Nanobody variants against an EthD domain-containing protein

The starting design is a nanobody that sits against a helical stretch of an EthD domain-containing protein from leotiomyceta, reaching onto the adjoining loop and strands. All structures and binding effects here are model predictions, so experiments might show something different.

Target sequence: MSITLTFLYPNDADATHDLEYYKNFHMPLMQKHWAKYGLKRWTVSELLPNTDGSPVPYVFYGVIELESAEQLQAAFADAAGDEMANDVKNYTSVKPAVLVGKIVRDVQL

Starting nanobody: QVQLVETGGGLVQPGGSLRLSCAASGFDFKWYNMGWARQVPGKGLEWVSRITLYGFAAYQDSVKGRFTISRDNAKSTVYLQMNSLKPEDTAVYYCAKFEYDKNGYYVLWGQGTQVTVSS

This is the structural model for those sequences.
């Protein structure tokens, strides 16, 4: 049963974020370390403007899909993943909001 | 200079509880994964628990459900709540800071705190 991790980078007035670094360096680094833990796919999305002109609550987000919760636990336990953790400050000044989800329906069109 | 100072160890009866604290200084605590390991008499050093910078915890199977790791970034402190203690939990418990830089991966250790579970 697949698990998703979603990392949402807040649109705070004083926050800085580097999307190019995130999508081109940090997420490939995640893939390098987490491929062995049932990594199925990942995406990075930049938020489109709200149609009413109000500020978006996040500037971009990443989604990581793993095969199981057991593999996620193993990934968090792996000391090699500390390289990923130490890299977060290189592309953002604030930590993301993190959502852990279970895929309850998955339809390939 | 990075320092990790463990407190909260002691003598406790089986089934009892202890809360270990690790006060950290000399680095920007909130950006680092932290953890606990223990040195059991007659055995090597073994990992007990890890907590990511995001607050996600992982545990070795023998402590899962009994131990809880947490962190307080405002106080630069890692905690290990140990419940339902057993004689086999007797060990020196070390706080760990996980580091990765241009020279590779290494772990910085505290001095340790003794936990003894005995009748």
């Amino acid at each position: 049963m697949s698990i998703t991790l979603t990392f949402l980078y807040p649109n705070d007035a004083d926050a800085t974020h580097d999307l190019e670094y995130y999508k081109n360096f940090h997420m490939p680094l995640m893939q390098k370390h987490w491929a062995k833990y049932g990594l199925k796919r990942w995406t990075v999305s930049e938020l489109l403007p709200n149609t009413d002109g109000s500020p978006v609550p996040y500037v971009f987000y990443g989604v990581i899909e793993l095969e199981s919760a057991e593999q996620l636990q193993a990934a968090f336990a792996d000391a090699a993943g500390d390289e990923m953790a130490n890299d977060v400050k290189n592309y953002t000044s604030v930590k993301p909001a993190v959502l852990v989800g279970k895929i309850v329906r998955d339809v390939q069109l | 200079q990075v320092q990790l100072v463990e407190t909260g160890g002691g003598l406790v009866q089986p089934g009892g509880s202890l809360r270990l604290s690790c006060a950290a200084s000399g680095f920007d605590f909130k950006w680092y994964n932290m953890g606990w390991a223990r040195q059991v008499p007659g055995k090597g050093l073994e990992w007990v628990s890890r907590i990511t910078l995001y607050g996600f915890a992982a545990y070795q199977d023998s402590v899962k459900g009994r131990f809880t790791i947490s962190r307080d970034n405002a106080k630069s402190t890692v905690y290990l709540q140990m419940n339902s203690l057993k004689p086999e939990d007797t060990a020196v418990y070390y706080c760990a800071k996980f580091e990765y830089d241009k020279n590779g991966y290494y772990v910085l250790w505290g001095q340790g705190t003794q936990v003894t579970v005995s009748s």

Numbering is sequential along each chain, with no antibody scheme. In CDR1, W31 lies along the target's 92–95 loop. CDR2 sets L53, Y54 and F56 on a largely hydrophobic target surface that includes F7, F76, V88 and V98. Binder N33, R50, F98 and Y105 surround target D82, with binder Y100 beside target E83.

1. The interaction made by the Y100→N mutant is predicted to keep the strength of the starting design. Asparagine still rests on target E83, and although the backbone hydrogen bond to target N86 goes, binder W47 picks up target A77. The ring seems dispensable in this setting, and the start remains the parent sequence.

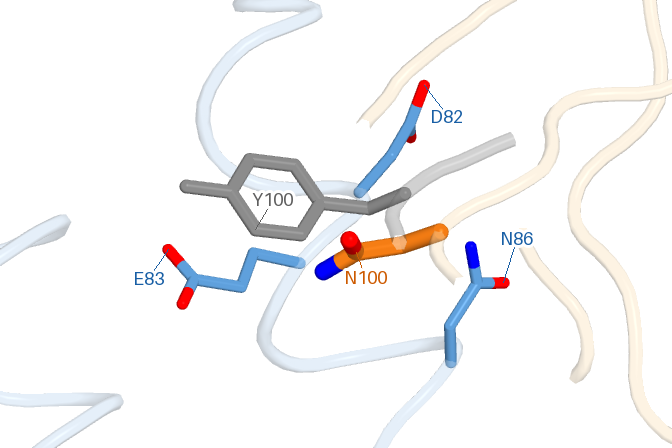
Y100→N near target D82, E83 and N86, with the old side chain gray, the new one orange and target residues blue. Dashes in these pictures mark polar contacts in a single prediction; only those that persist from model to model count as bonds in the text.

2. The W31→Q mutant is classed as strongly affinity-reducing in the prediction and is dropped. Tryptophan covers target V88, K89 and T92 through K95, whereas glutamine cannot be placed reliably. This stretch probably needs a broad, rigid surface against it.

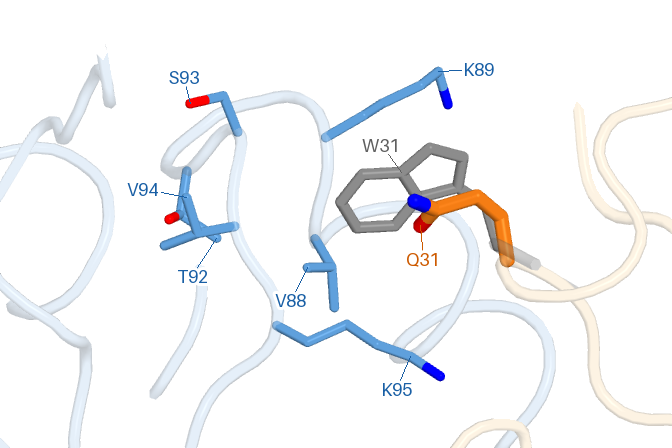
W31→Q beside target V88, K89 and T92 through K95.

3. For F56→L, computed binding is essentially unaltered. Leucine keeps target F76 but no longer reaches target V98 and V100. Binder Y32 and Y105 let go of target N86 and D82, respectively, while binder W47 gains target A77. The contacts do not explain why these losses cost so little. F56 stays.

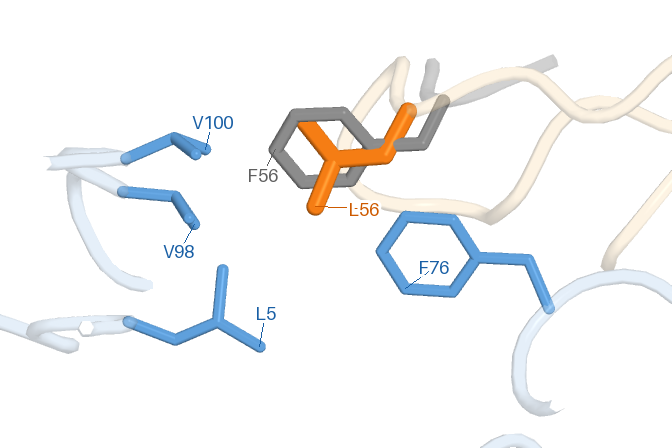
F56→L with target L5, F76, V98 and V100.

4. In silico, the affinity of K30→Q improves over the parent sequence. Lysine only grazes target K95, while glutamine settles against it and a backbone hydrogen bond forms. Removing a positive charge next to another plausibly permits the closer approach. Q30 is carried forward.

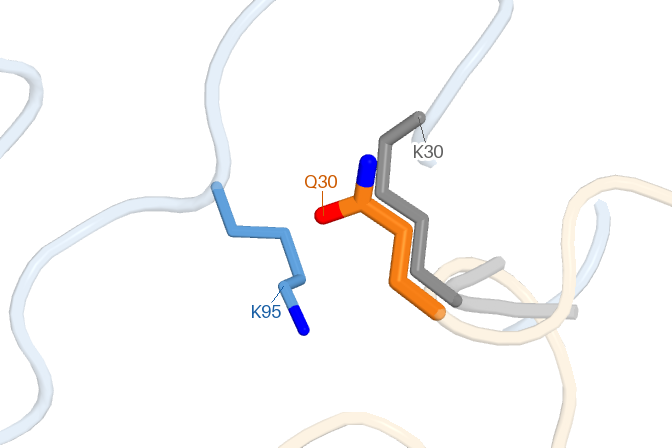
K30→Q next to target K95.

5. With Q30→A, the modelled interaction is about as strong as that of the parent sequence. The backbone bond to target K95 survives without the side-chain packing. Binder A58 gains target F76, and binder L53 loses target V88. This suggests that removing lysine matters more than adding glutamine, though Q30 stays.

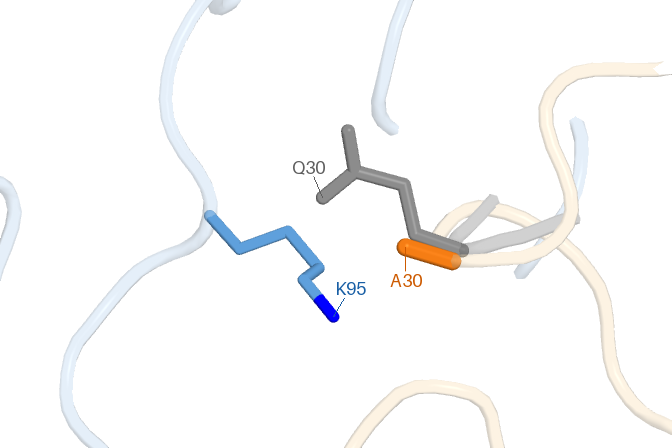
Q30→A next to target K95.

6. The double mutant F98→H, Y105→P is predicted to be affinity-enhancing. Histidine keeps the contact with target D82 and adds a hydrogen bond, while proline trades tyrosine's bond and contact with that aspartate for packing on target A79. Binder R50 leaves A79 and bonds to the target F76 backbone, and binder Y100 gains target D82. Neither change can be credited alone, and both are carried forward.

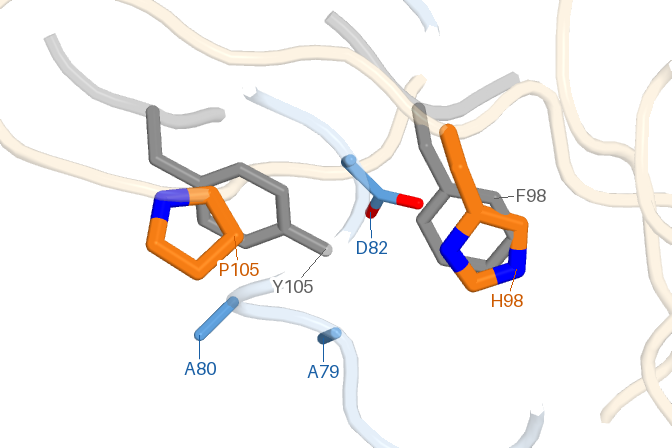
F98→H and Y105→P around target A79, A80 and D82.

7. For Y54→Q with Y100→H, computed binding is far weaker. Glutamine retains target V98 but loses F7 and P96, and histidine keeps tyrosine's contacts except the hydrogen bond to target E83. Binder Q30 also loses its bond to target K95, and binder W31 slips off target T92. Stripping a ring from the hydrophobic patch is a plausible cause, but this pair cannot separate the changes. Neither is kept.

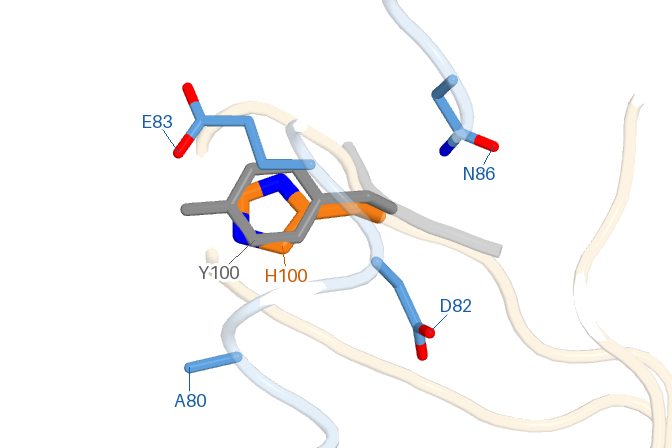
Y100→H with target A80, D82, E83 and N86.

8. The in silico affinity of L53→I is on par with the parent sequence, which stands. The isomer still fits against target A85, V88 and K95, although its backbone bond to K95 goes, as does binder W31's contact with target T92. Similar hydrophobic bulk appears sufficient.

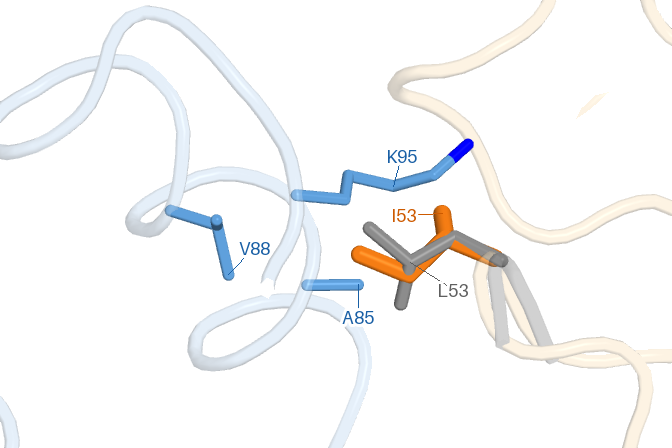
L53→I against target A85, V88 and K95.

9. The A57→S mutant is expected to match the binding strength of the parent sequence. Alanine has no persistent contact and serine merely brushes target Q73, so the hydroxyl probably has little to engage. A57 stays.

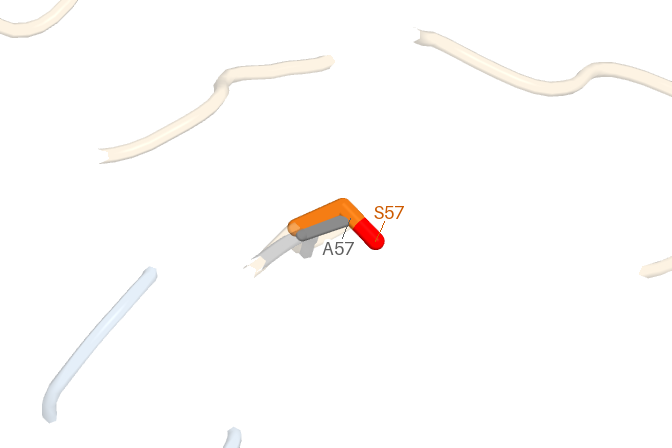
A57→S, with no target residue close enough to be drawn.

10. The prediction classes R50→F as affinity-reducing. Arginine forms a salt bridge with target D82, bonds to the target F76 backbone and leans on A77. Phenylalanine only skims F76 and D82, and binder P105 loses target A79. A ring apparently cannot replace the charge and hydrogen-bond donors, so R50 stays.

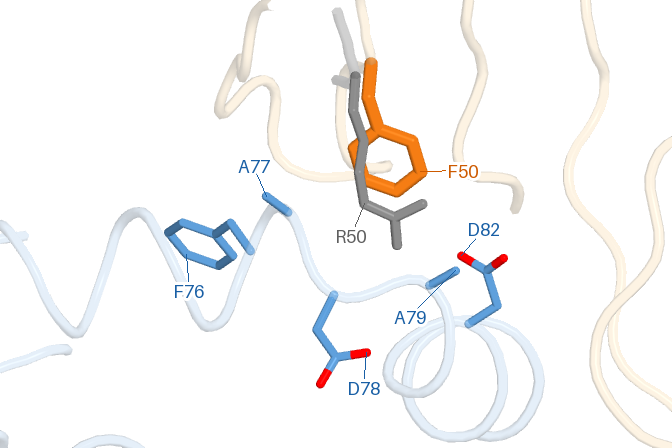
R50→F with target F76 through A79 and D82.

11. Computed for Y32→I with Y54→W, binding is weaker. Isoleucine loses tyrosine's faint touch on target N86 and K89. Tryptophan keeps target F7, P96 and V98 and adds V88, but target K95 loses its bond to binder Q30 and its packing with binder L53. The larger ring may displace its neighbours, though either change could be responsible. Both are dropped.

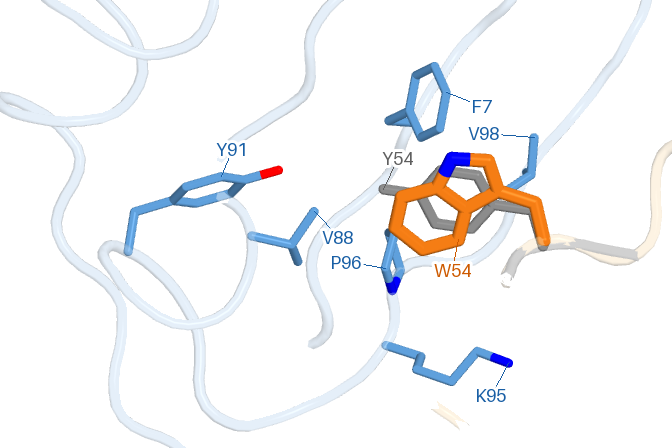
Y54→W among target F7, V88, Y91, K95, P96 and V98.

12. In silico, A58→V improves on the affinity of the parent sequence. Alanine reaches only target A77, whereas valine spans Q73, F76 and A77 on the same helix. The extra methyl groups probably fill spare room, outweighing the loss of binder H98's hydrogen bond to target D82. V58 is carried forward.

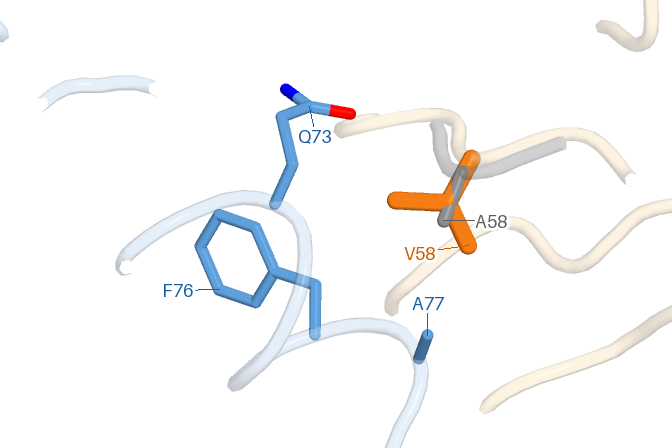
A58→V against target Q73, F76 and A77.

13. Made in the new parent sequence, A57→S leaves the predicted interaction at about the same strength. Both side chains just graze target Q73, consistent with a peripheral position. The change is not kept.

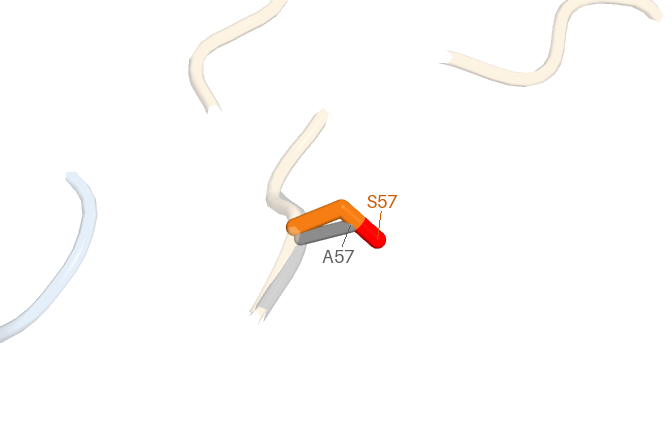
A57→S, with no target residue near enough to show.

14. The Y100→H mutant is modelled as affinity-neutral and is not adopted. Histidine loses the hydrogen bonds to target E83 and N86 but still lies on D82 and E83, so packing seems to matter more. This also points to Y54→Q as the main liability in mutant 7, although the parent sequence differs.

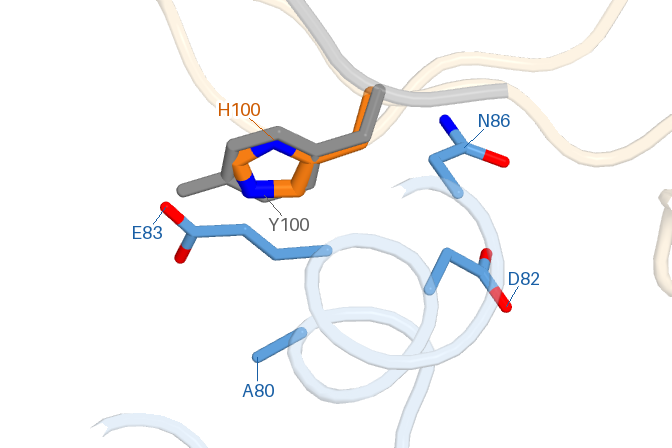
Y100→H beside target A80, D82, E83 and N86.

15. For Q30→E with W31→V, the computation gives weaker binding. Despite its complementary charge, glutamate hardly meets target K95, and the backbone bond is lost. Valine gives up tryptophan's whole footprint for a glancing contact with target A85, and binder L53 loses packing on target V88 and K95. The missing indole is the likelier cause, given mutant 2, but is not isolated here. Neither change is kept.

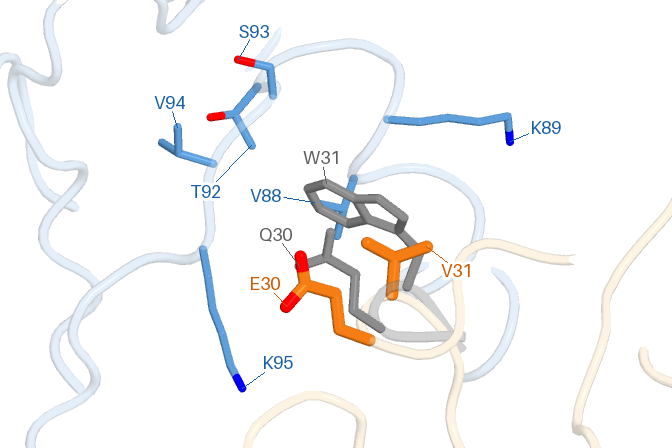
Q30→E and W31→V beside target V88, K89 and T92 through K95.

16. The modelled affinity of Y100→N declines relative to the current parent sequence. Asparagine still touches target E83 but loses the packing on D82 and the bonds to E83 and N86. Binder P105 leaves target A79, and new contacts from binder W47, R50 and H98 do not compensate. Unlike in mutant 1, the tyrosine being replaced covers target D82, as histidine also can, which may explain the difference. Y100 stays.

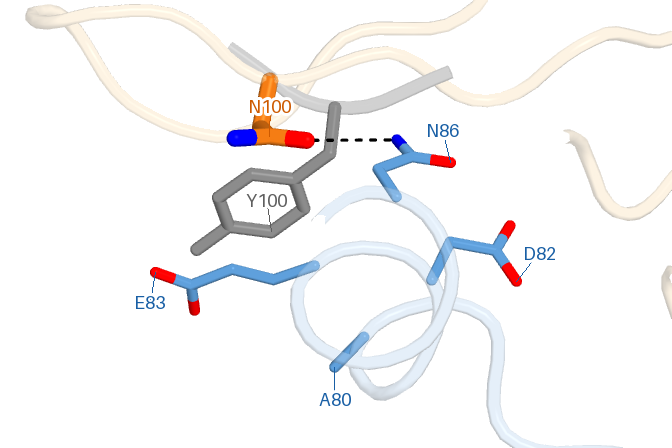
Y100→N with target A80, D82, E83 and N86.

17. The interaction made by F56→W is predicted to lose strength against the parent sequence. Tryptophan keeps target F76, V98 and V100 and adds L5, so the contacts do not explain the loss. Since leucine is tolerated, crowding is one possibility. F56 stays.

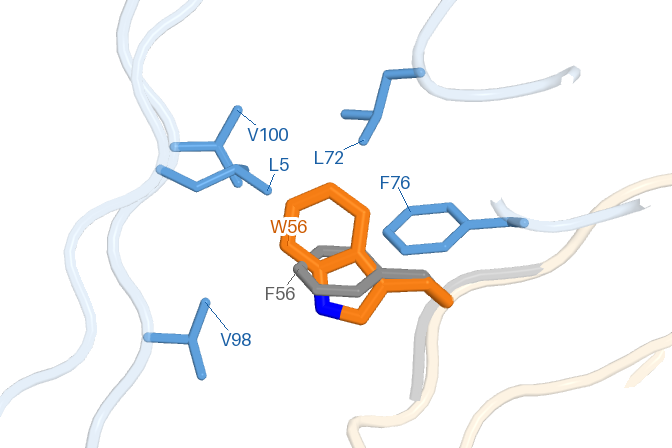
F56→W among target L5, L72, F76, V98 and V100.

18. The double mutant A57→W, P105→I is predicted to be strongly affinity-reducing. Tryptophan, like alanine, scarcely reaches target Q73, and isoleucine exchanges proline's seat on target A79 for a light touch on A80. Binder Y100 loses target D82, while binder H98 regains its bond there. An altered CDR3 shape or excess bulk at binder position 57 could be responsible, and both changes are dropped.

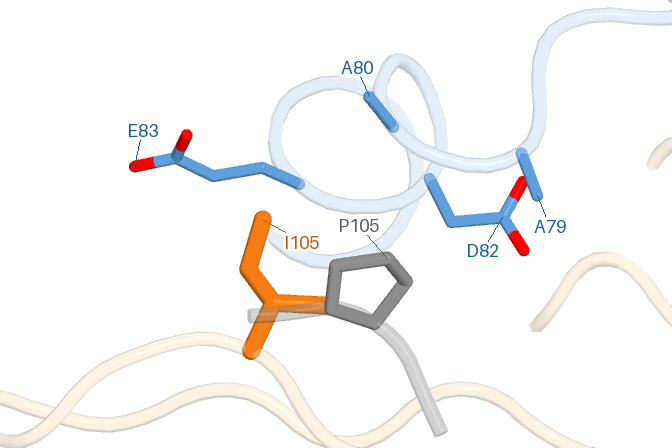
P105→I near target A79, A80, D82 and E83.

The best design overall is mutant 12, carrying K30→Q, A58→V, F98→H and Y105→P. It is predicted to bind far better than the start, and its interface is modelled with confidence.

Final nanobody: QVQLVETGGGLVQPGGSLRLSCAASGFDFQWYNMGWARQVPGKGLEWVSRITLYGFAVYQDSVKGRFTISRDNAKSTVYLQMNSLKPEDTAVYYCAKHEYDKNGPYVLWGQGTQVTVSS

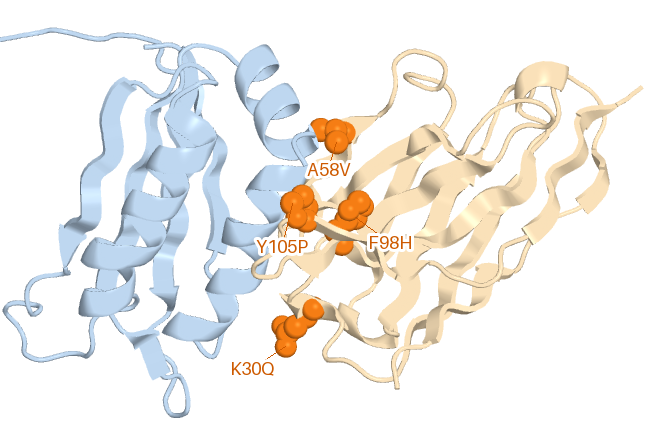
The final complex, with the target pale blue, the binder pale orange and side chains that differ from the start as orange spheres.

Against this target, the predictions favor well-fitted hydrophobic side chains alongside a polar cluster around target D82. On the binder, that means tryptophan at 31 along the target loop, leucine or isoleucine at 53, probably tyrosine at 54, phenylalanine or leucine at 56, and valine at 58 against the helix. Target D82 is best served by binder R50, a ring at 100, and H98 and P105 taken as a pair, while target K95 prefers an uncharged neighbour at binder position 30. The predictions argue against lysine at 30, shrinking W31, swapping R50 for a nonpolar ring, asparagine at 100 in the final CDR3, and tryptophan at 56, where more contact does not bring tighter computed binding.